The starting design is a nanobody against a DUF402 domain-containing protein from Bacillota. Its CDR1 loop leans on a target helix, CDR2 lies across a set of strands, and CDR3 meets one of those strands further along. Every structure and outcome here is computed, and none is measured.

Target sequence: MNVDYIDFKTVSLTSKLDTSIGAELQLTQTGKVSVKLPEEWSGFAFLYLNIVIHDPEDKYFVFDITTETVIKLPDDVKEFSEEAMNAGMEIAQDKTFEAIRGISVAMGINELDLSGK

Starting design: EVQLVESGGGLVQAGGSLRLSCAASGFSFFASSMDWYRQAPGKQRVVVASIDFFGSTDYSNSVKGRFTISRDNAKNTVYLQMNSLKPEDTAVYYCAAEAPDPDTGETVRYWGQGTQVTVSS

Computed backbone of the complex, before any changes:
Amino acid sequence: MNVDYIDFKTVSLTSKLDTSIGAELQLTQTGKVSVKLPEEWSGFAFLYLNIVIHDPEDKYFVFDITTETVIKLPDDVKEFSEEAMNAGMEIAQDKTFEAIRGISVAMGINELDLSGK
Amino acid sequence: EVQLVESGGGLVQAGGSLRLSCAASGFSFFASSMDWYRQAPGKQRVVVASIDFFGSTDYSNSVKGRFTISRDNAKNTVYLQMNSLKPEDTAVYYCAAEAPDPDTGETVRYWGQGTQVTVSS
């Protein structure tokens, strides 16, 4: 299914870095997805990705981001579906990974690149 | 309709292995977080393994190093490989999913019916 990308925003961002660490830091990432549909079907869907990147004990680094991706389904599609969700998720992941990469660079740390996951 | 169907349970000798499967339908598996829970007789249902949509995993201390959770997004299936089984692993094992409701978009937790695992000494 082809869906149109409409908009993308970082809606929440929290980060902590303890610069006292003197060695390389091993990081893990977790993620959750939710979607919001308007009460009346309009062809629009709002996909929310929450991604947390952190050291396992949360001692030195935590990066917690939530993004909103807006998609539009084709005009002949009258309801949301698993297929639409999967197509929207590909867009939402790509946009979110790009945002994380850019934010990490702006924070002055090694680039966080999840695209090769 | 959302369905989670567990299989692969049974009777096994201590030290043996089993592989549980959970086939999912009716929601976006790609967007889901999946868990295995177990409930031993007379005890509360507890999580033993979790896997998010990235494939990042987490385990309870009681199974860490012995159990491995994995997912196959092409088959909409989550697995639990259980090695070095002990009598205390005897329980009903439940598959659970956290995913957007296909009708409303709200995040909902879904449960399977469970599969019995019995480990004899």

Numbering is sequential along each chain and follows no antibody scheme. In CDR1, Ser28 rests on target Met85 and hydrogen-bonds to target Asn86, Phe30 covers target Met89, and Ala31 meets target Val33 and Met85. In CDR2, Phe53 sits among target Gly31, Lys32, Val33, Leu49 and Met89, with Phe54 alongside, while Asp52 and Ser56 hydrogen-bond to the target backbone at Gly31 and Gln29. Pro100 in CDR3 touches target Val35. Each step alters the best design so far, called the incumbent.

## Step 1

Problem: Is the Phe54→Thr variant predicted to be the better binder?

Solution: Yes, it is predicted better and becomes the incumbent. Phe54 contacts target Gln29, Thr30, Gly31, Ile51, Phe97, Leu114 and Lys117. Threonine keeps only the Gln29 contact and a hydrogen bond from its own backbone to Lys117. However, binder Phe53 now reaches target Ile51, and binder Phe30 and Asp52 also gain contacts. The bulky ring may have kept its neighbours from settling.

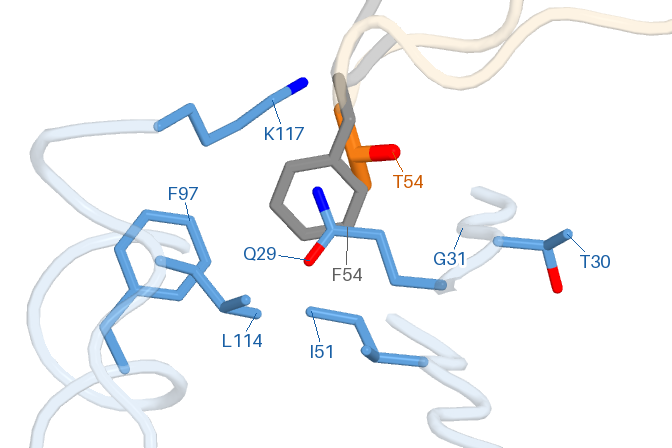
Phe54→Thr, with the old side chain gray, the new one orange, and target residues including Gln29, Ile51 and Phe97 blue. These views use one predicted model apiece and draw its polar contacts as dashes; the text counts only contacts that most of the models share.

## Step 2

Problem: Should we expect Gly105→Leu to boost binding?

Solution: No, expect a decline. Glycine only grazes target Val35 and Leu37, whereas leucine lies against them and target Phe80. Yet binder Ala31 and Phe53 lose target Val33, and Phe53 also loses target Ile51. Bulk here may lever the centre of the interface away.

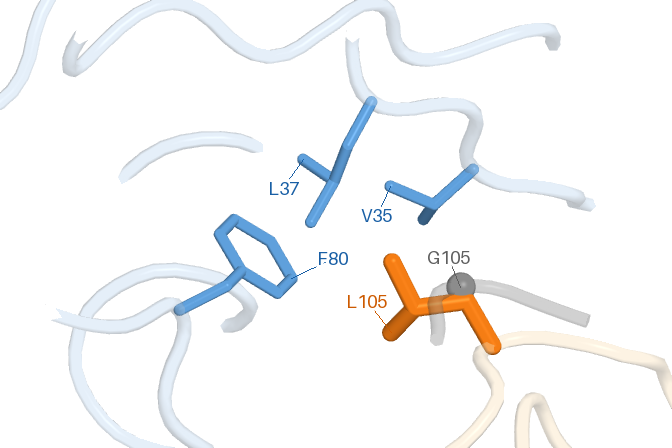
Gly105→Leu beside target Val35, Leu37 and Phe80.

## Step 3

Problem: Can Ser33→Arg + Phe53→Tyr be regarded as beneficial for predicted binding?

Solution: No, it is predicted to be highly detrimental, and the variant cannot be placed reliably. Binder Ser33 sits close to target Gly31, where arginine may not fit, and tyrosine would bring a hydroxyl into Phe53's largely nonpolar pocket. Either change could be responsible.

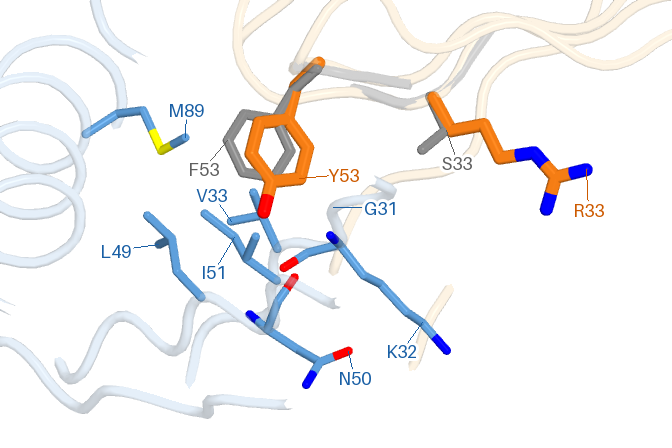
Ser33→Arg + Phe53→Tyr laid onto the incumbent's pose, near target Gly31, Val33, Leu49 and Met89.

## Step 4

Problem: Would Ser28→Leu + Pro102→Leu be expected to bind better or worse than the incumbent?

Solution: Far worse, by prediction, with no dependable binding arrangement. Leucine cannot reproduce Ser28's hydrogen bond to target Asn86. Replacing Pro102, which rests on target Ser81, may also loosen CDR3. Their effects cannot be separated.

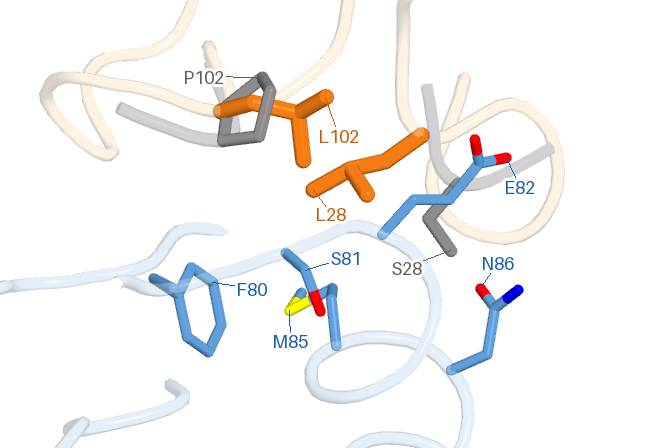
Ser28→Leu + Pro102→Leu with target Ser81, Met85 and Asn86.

## Step 5

Problem: True or false: Pro100→Tyr + Pro102→Met changes predicted binding very little.

Solution: True, so the incumbent stays. Tyrosine keeps target Val35 and adds Phe80, while methionine keeps target Ser81 and adds Phe80 and Glu82. Meanwhile binder Phe30 loses target Gln93 and binder Ala31 loses target Val33, so gains in CDR3 may be cancelled in CDR1.

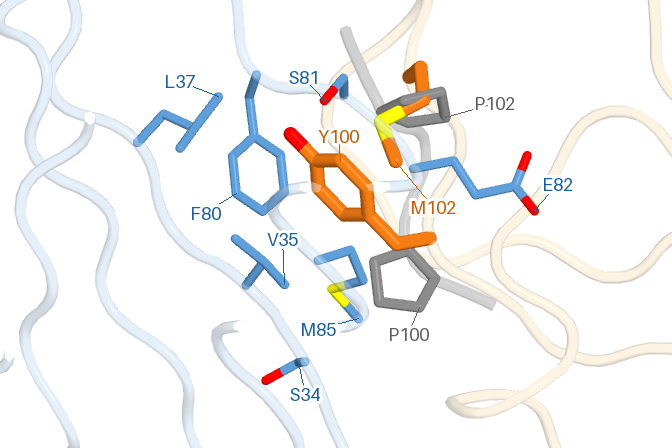
Pro100→Tyr + Pro102→Met with target Val35, Phe80, Ser81 and Glu82.

## Step 6

Problem: Is Thr54→Gln + Gly55→Tyr predicted to leave the target more firmly bound?

Solution: No, the predicted hold is much less firm, and the binder's placement becomes uncertain. In the incumbent, Thr54 touches target Gln29 and Gly55 skims target Lys117. Glycine permits turns that other residues resist, so tyrosine may distort CDR2, although the longer, polar glutamine could also be at fault.

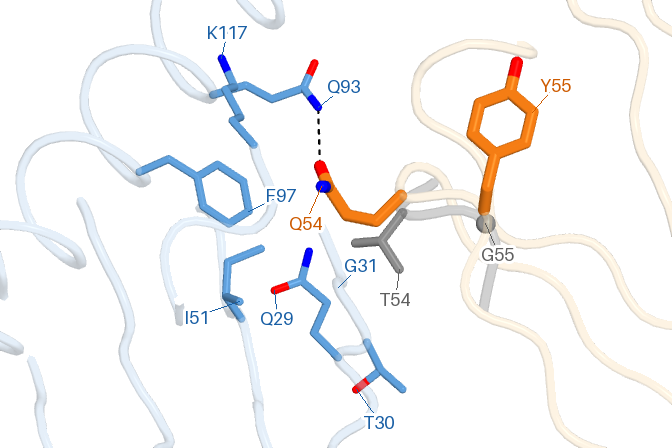
Thr54→Gln + Gly55→Tyr near target Gln29, Phe97 and Lys117.

## Step 7

Problem: Is the Phe30→Lys + Pro100→Ile variant predicted to be the better binder?

Solution: Yes, it is predicted better, and both changes carry forward. Phe30 lies on target Met89, Glu90 and Gln93. Lysine keeps Met89, forms a salt bridge with Glu90, and lies against target Asn86 while hydrogen-bonding to its backbone. A long chain with a positive tip plausibly suits this partly greasy, partly acidic helix. Ile100 keeps proline's contact with target Val35 and adds Ser34 and Met85. Binder Ala31 and Asp52 lose some packing, and neither change can be credited alone.

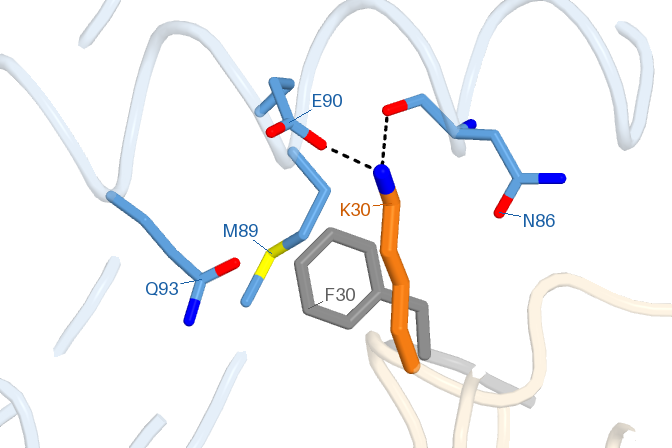
Phe30→Lys against target Asn86, Met89, Glu90 and Gln93.

## Step 8

Problem: Should we expect Ser28→Ala + Gly105→Pro to boost binding?

Solution: No, expect a steep decline. Alanine still touches target Met85 but lacks the hydroxyl that bonds to target Asn86, and binder Lys30 lets go of target Asn86 and Met89. Proline gains packing against target Val35, Leu37 and Phe80, but either change might unseat CDR1.

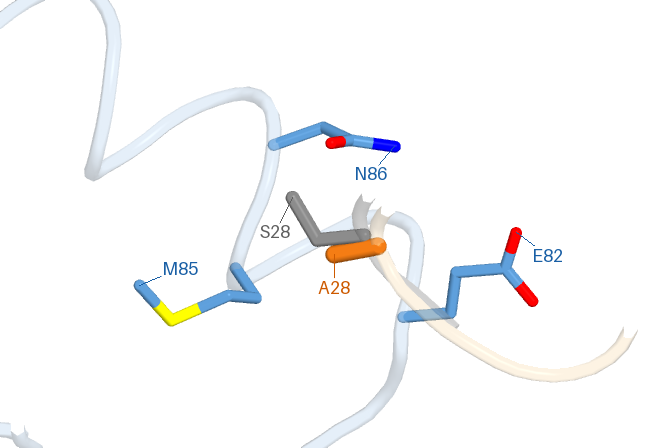
Ser28→Ala beside target Glu82, Met85 and Asn86.

## Step 9

Problem: Can Phe53→Met + Thr107→Glu be regarded as beneficial for predicted binding?

Solution: No, it is predicted to be detrimental. Methionine occupies Phe53's pocket but misses target Ile51 and Gln93. Glu107 makes a new salt bridge with target Lys32, and binder Thr54 and Pro102 gain hydrogen bonds, while Ile100 loses target Ser34. Added polar contacts may not repay a less completely filled pocket.

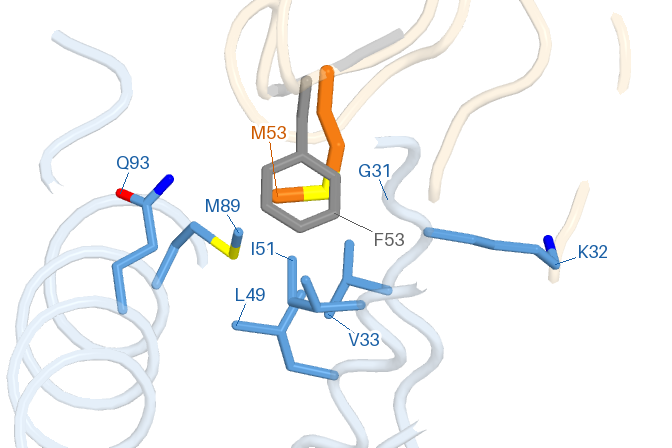
Phe53→Met among target Val33, Leu49, Ile51, Met89 and Gln93.

## Step 10

Problem: Would Thr54→Ile be expected to bind better or worse than the incumbent?

Solution: Neither; predicted binding is about the same, and threonine stays. Isoleucine extends the contact from target Gln29 to Thr30, Gly31 and Ile51, and binder Asp52 regains its packing against target Gly31. The contacts do not explain why this brings no benefit.

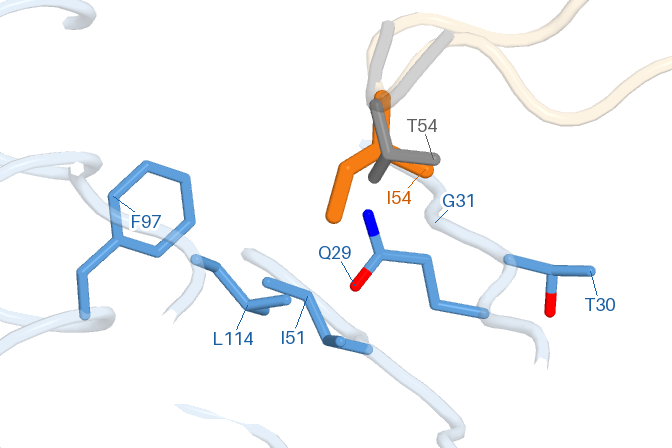
Thr54→Ile with target Gln29, Thr30, Gly31 and Ile51.

## Step 11

Problem: True or false: Phe29→Ser changes predicted binding very little.

Solution: False; predicted binding deteriorates sharply. Both side chains merely brush target Asn86, but binder Lys30 loses its hydrogen bond to that residue and its contact with target Met89. Phe29 probably supports CDR1 from within, a job too large for serine.

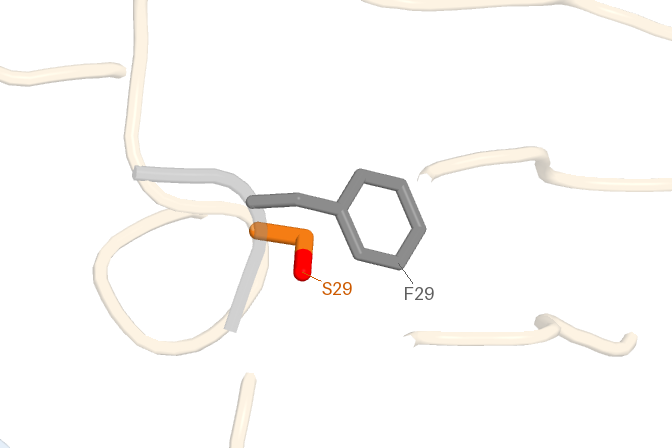
Phe29→Ser, with no target residue near enough to be drawn.

## Step 12

Problem: Is Ser28→Gln predicted to leave the target more firmly bound?

Solution: No, it is predicted to bind far less firmly, and no trustworthy complex emerges. Glutamine can hydrogen-bond as serine does, so the likely difficulty is its length in the tight space beside target Met85 and Asn86.

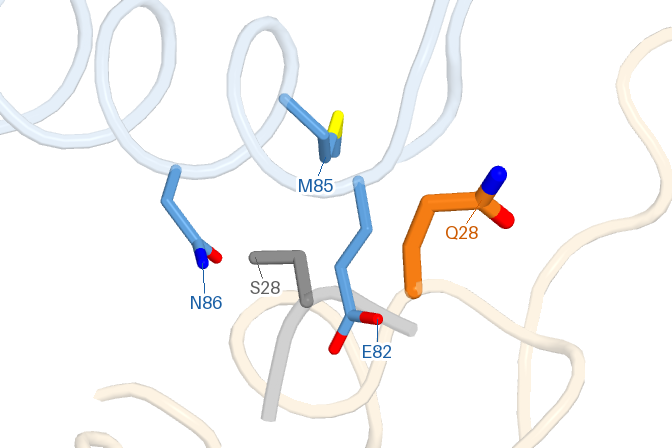
Ser28→Gln beside target Glu82, Met85 and Asn86.

## Step 13

Problem: Is the Gly26→Lys + Phe27→Leu variant predicted to be the better binder?

Solution: No, it is predicted far worse. Old and new residues alike hardly reach target Glu82, and lysine forms no salt bridge with it. The hydrogen bonding between binder Lys30 and target Asn86 rearranges, and binder Ser56 loses target Thr30. These small shifts explain little, though CDR1's shape may be disturbed.

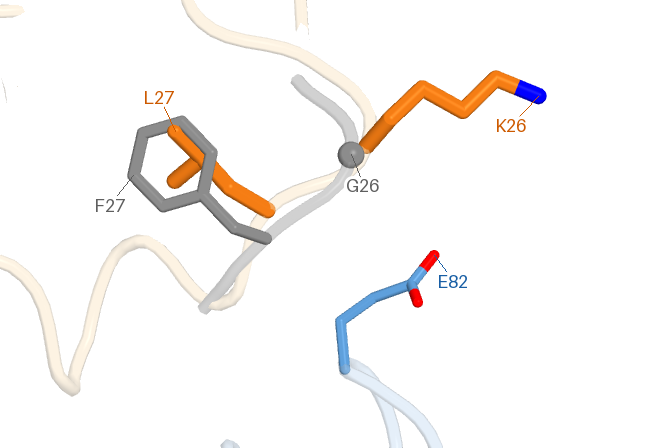
Gly26→Lys + Phe27→Leu near target Glu82.

## Step 14

Problem: Should we expect Phe27→Glu + Lys30→Ser to boost binding?

Solution: No, expect a large decline, with the binder's position unresolved. Serine lacks the reach and charge that Lys30 brings to target Asn86, Met89 and Glu90. Glutamate replaces a possibly structural ring with a negative charge near target Glu82. Both could hurt.

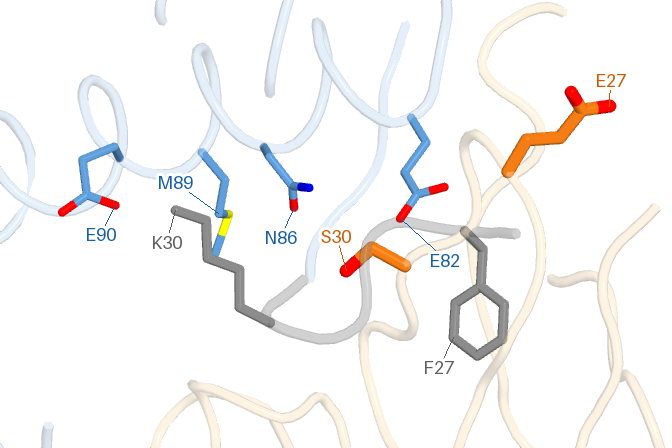
Phe27→Glu + Lys30→Ser laid onto the incumbent's pose, with target Glu82, Asn86, Met89 and Glu90.

## Step 15

Problem: Can Gly26→Ser + Ile100→Val be regarded as beneficial for predicted binding?

Solution: No, it is predicted to be strongly detrimental. The shorter valine keeps target Val35 and Met85 but loses Ser34, and binder Lys30 slips off target Met89. Ser26, like glycine, scarcely meets target Glu82. The penalty seems large for these losses, so glycine's backbone freedom may matter too.

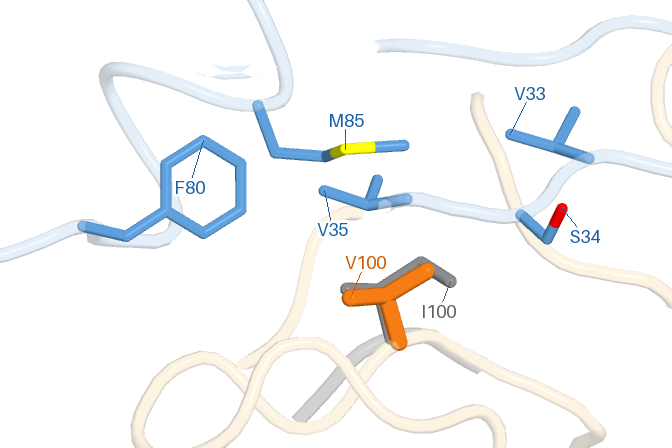
Ile100→Val with target Ser34, Val35 and Met85.

## Step 16

Problem: Would Thr54→Leu + Asp103→Gly be expected to bind better or worse than the incumbent?

Solution: Better, by prediction, and it becomes the incumbent. Threonine touches only target Gln29, while leucine adds Thr30, Gly31, Ile51 and Phe97. Leucine reaches the Phe97 ring that isoleucine misses, perhaps without the crowding suspected for phenylalanine. Binder position 103 makes no lasting contact before or after, but removing its charge or freeing its backbone may also contribute.

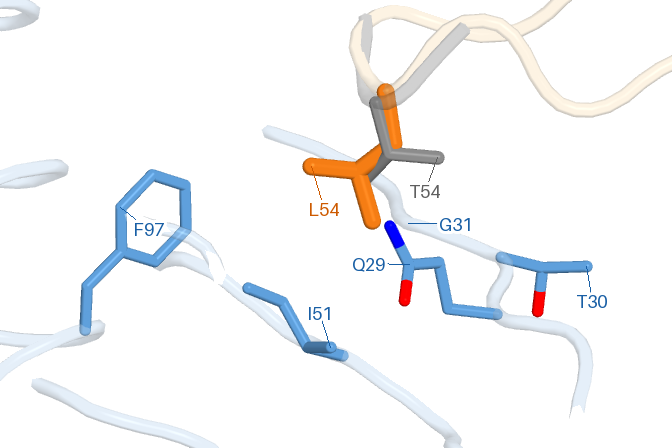
Thr54→Leu among target Gln29, Thr30, Gly31, Ile51 and Phe97.

## Step 17

Problem: True or false: Ser56→His changes predicted binding very little.

Solution: True, and serine stays. Histidine swaps a hydrogen bond to the backbone of target Gln29 for one to target Thr28, while lying against target Gln29 and Thr30. The trade appears even.

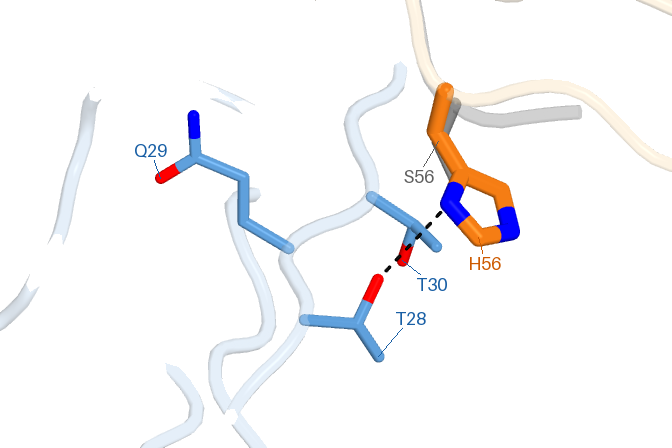
Ser56→His beside target Thr28, Gln29 and Thr30.

## Step 18

Problem: Is Ser28→Glu + Phe53→Ser predicted to leave the target more firmly bound?

Solution: No, predicted binding is far weaker, with no reliable placement. Serine would leave Phe53's pocket around target Val33, Leu49 and Met89 mostly empty. Glutamate would put a longer, charged chain where Ser28 meets target Asn86, near the acidic target Glu82. Either might be enough.

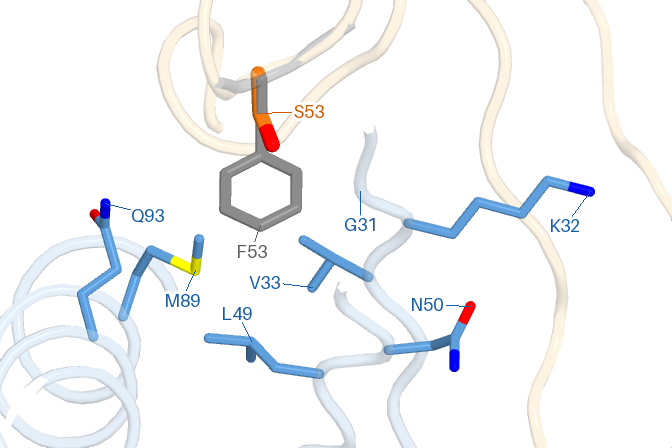
Phe53→Ser laid onto the incumbent's pose, among target Val33, Leu49 and Met89.

## Step 19

Problem: Is the Phe27→Lys + Ile100→Leu variant predicted to be the better binder?

Solution: No, it is predicted far worse, and its position is too uncertain to assign contacts. Phe27 only skims target Glu82, so losing it may chiefly affect CDR1's shape. Leucine branches differently from isoleucine and may fit target Ser34, Val35 and Met85 less well.

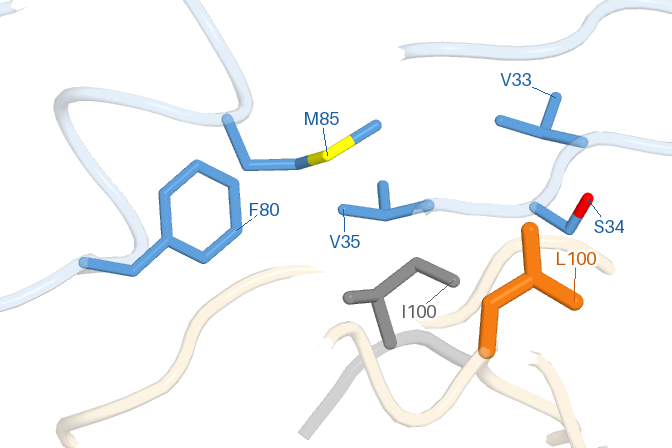
Ile100→Leu laid onto the incumbent's pose, with target Ser34, Val35 and Met85.

## The overall best

The best design is that of step 16, which is predicted to bind far better than the start and has a confidently modelled interface. It differs from the start by Phe30→Lys + Phe54→Leu + Pro100→Ile + Asp103→Gly.

Final design: EVQLVESGGGLVQAGGSLRLSCAASGFSFKASSMDWYRQAPGKQRVVVASIDFLGSTDYSNSVKGRFTISRDNAKNTVYLQMNSLKPEDTAVYYCAAEAIDPGTGETVRYWGQGTQVTVSS

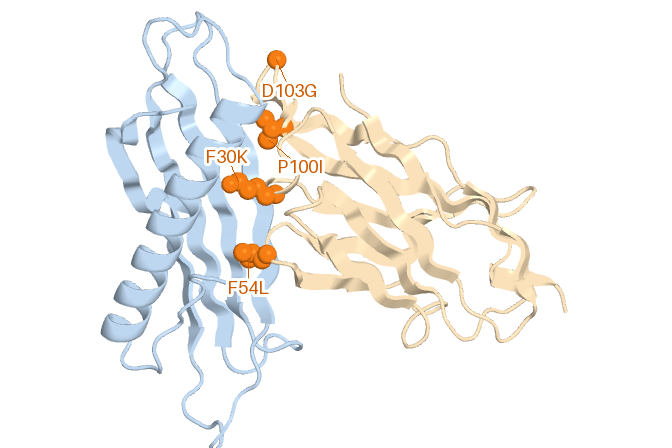
The final complex, with the target pale blue, the binder pale orange, and side chains that differ from the start as orange spheres.

## What this target wants

At the centre, the predictions favor a nonpolar ring at binder position 53, filling the pocket around target Val33, Leu49, Ile51 and Met89. Beside it they favor something smaller than phenylalanine at 54, with the best design's leucine reaching target Phe97, while binder Asp52 and Ser56 hydrogen-bond to the target backbone. Histidine serves about as well at 56.

Along the helix, they favor a small hydrogen-bonding serine at binder position 28, facing target Asn86. They also favor Lys30 and Ile100, which arrive together: the long lysine lies on target Asn86 and Met89, and the branched, nonpolar isoleucine spans target Ser34, Val35 and Met85. Lysine's salt bridge to target Glu90 is not among the final contacts, so it should not be relied on.

The predictions argue for preserving binder Gly26, Phe27 and Phe29 despite their slight target contact, although only Phe29 is tested alone. They also argue against enlarging Ser28, replacing Phe53, or adding CDR3 packing near target Phe80 at the expense of contacts made by the other loops.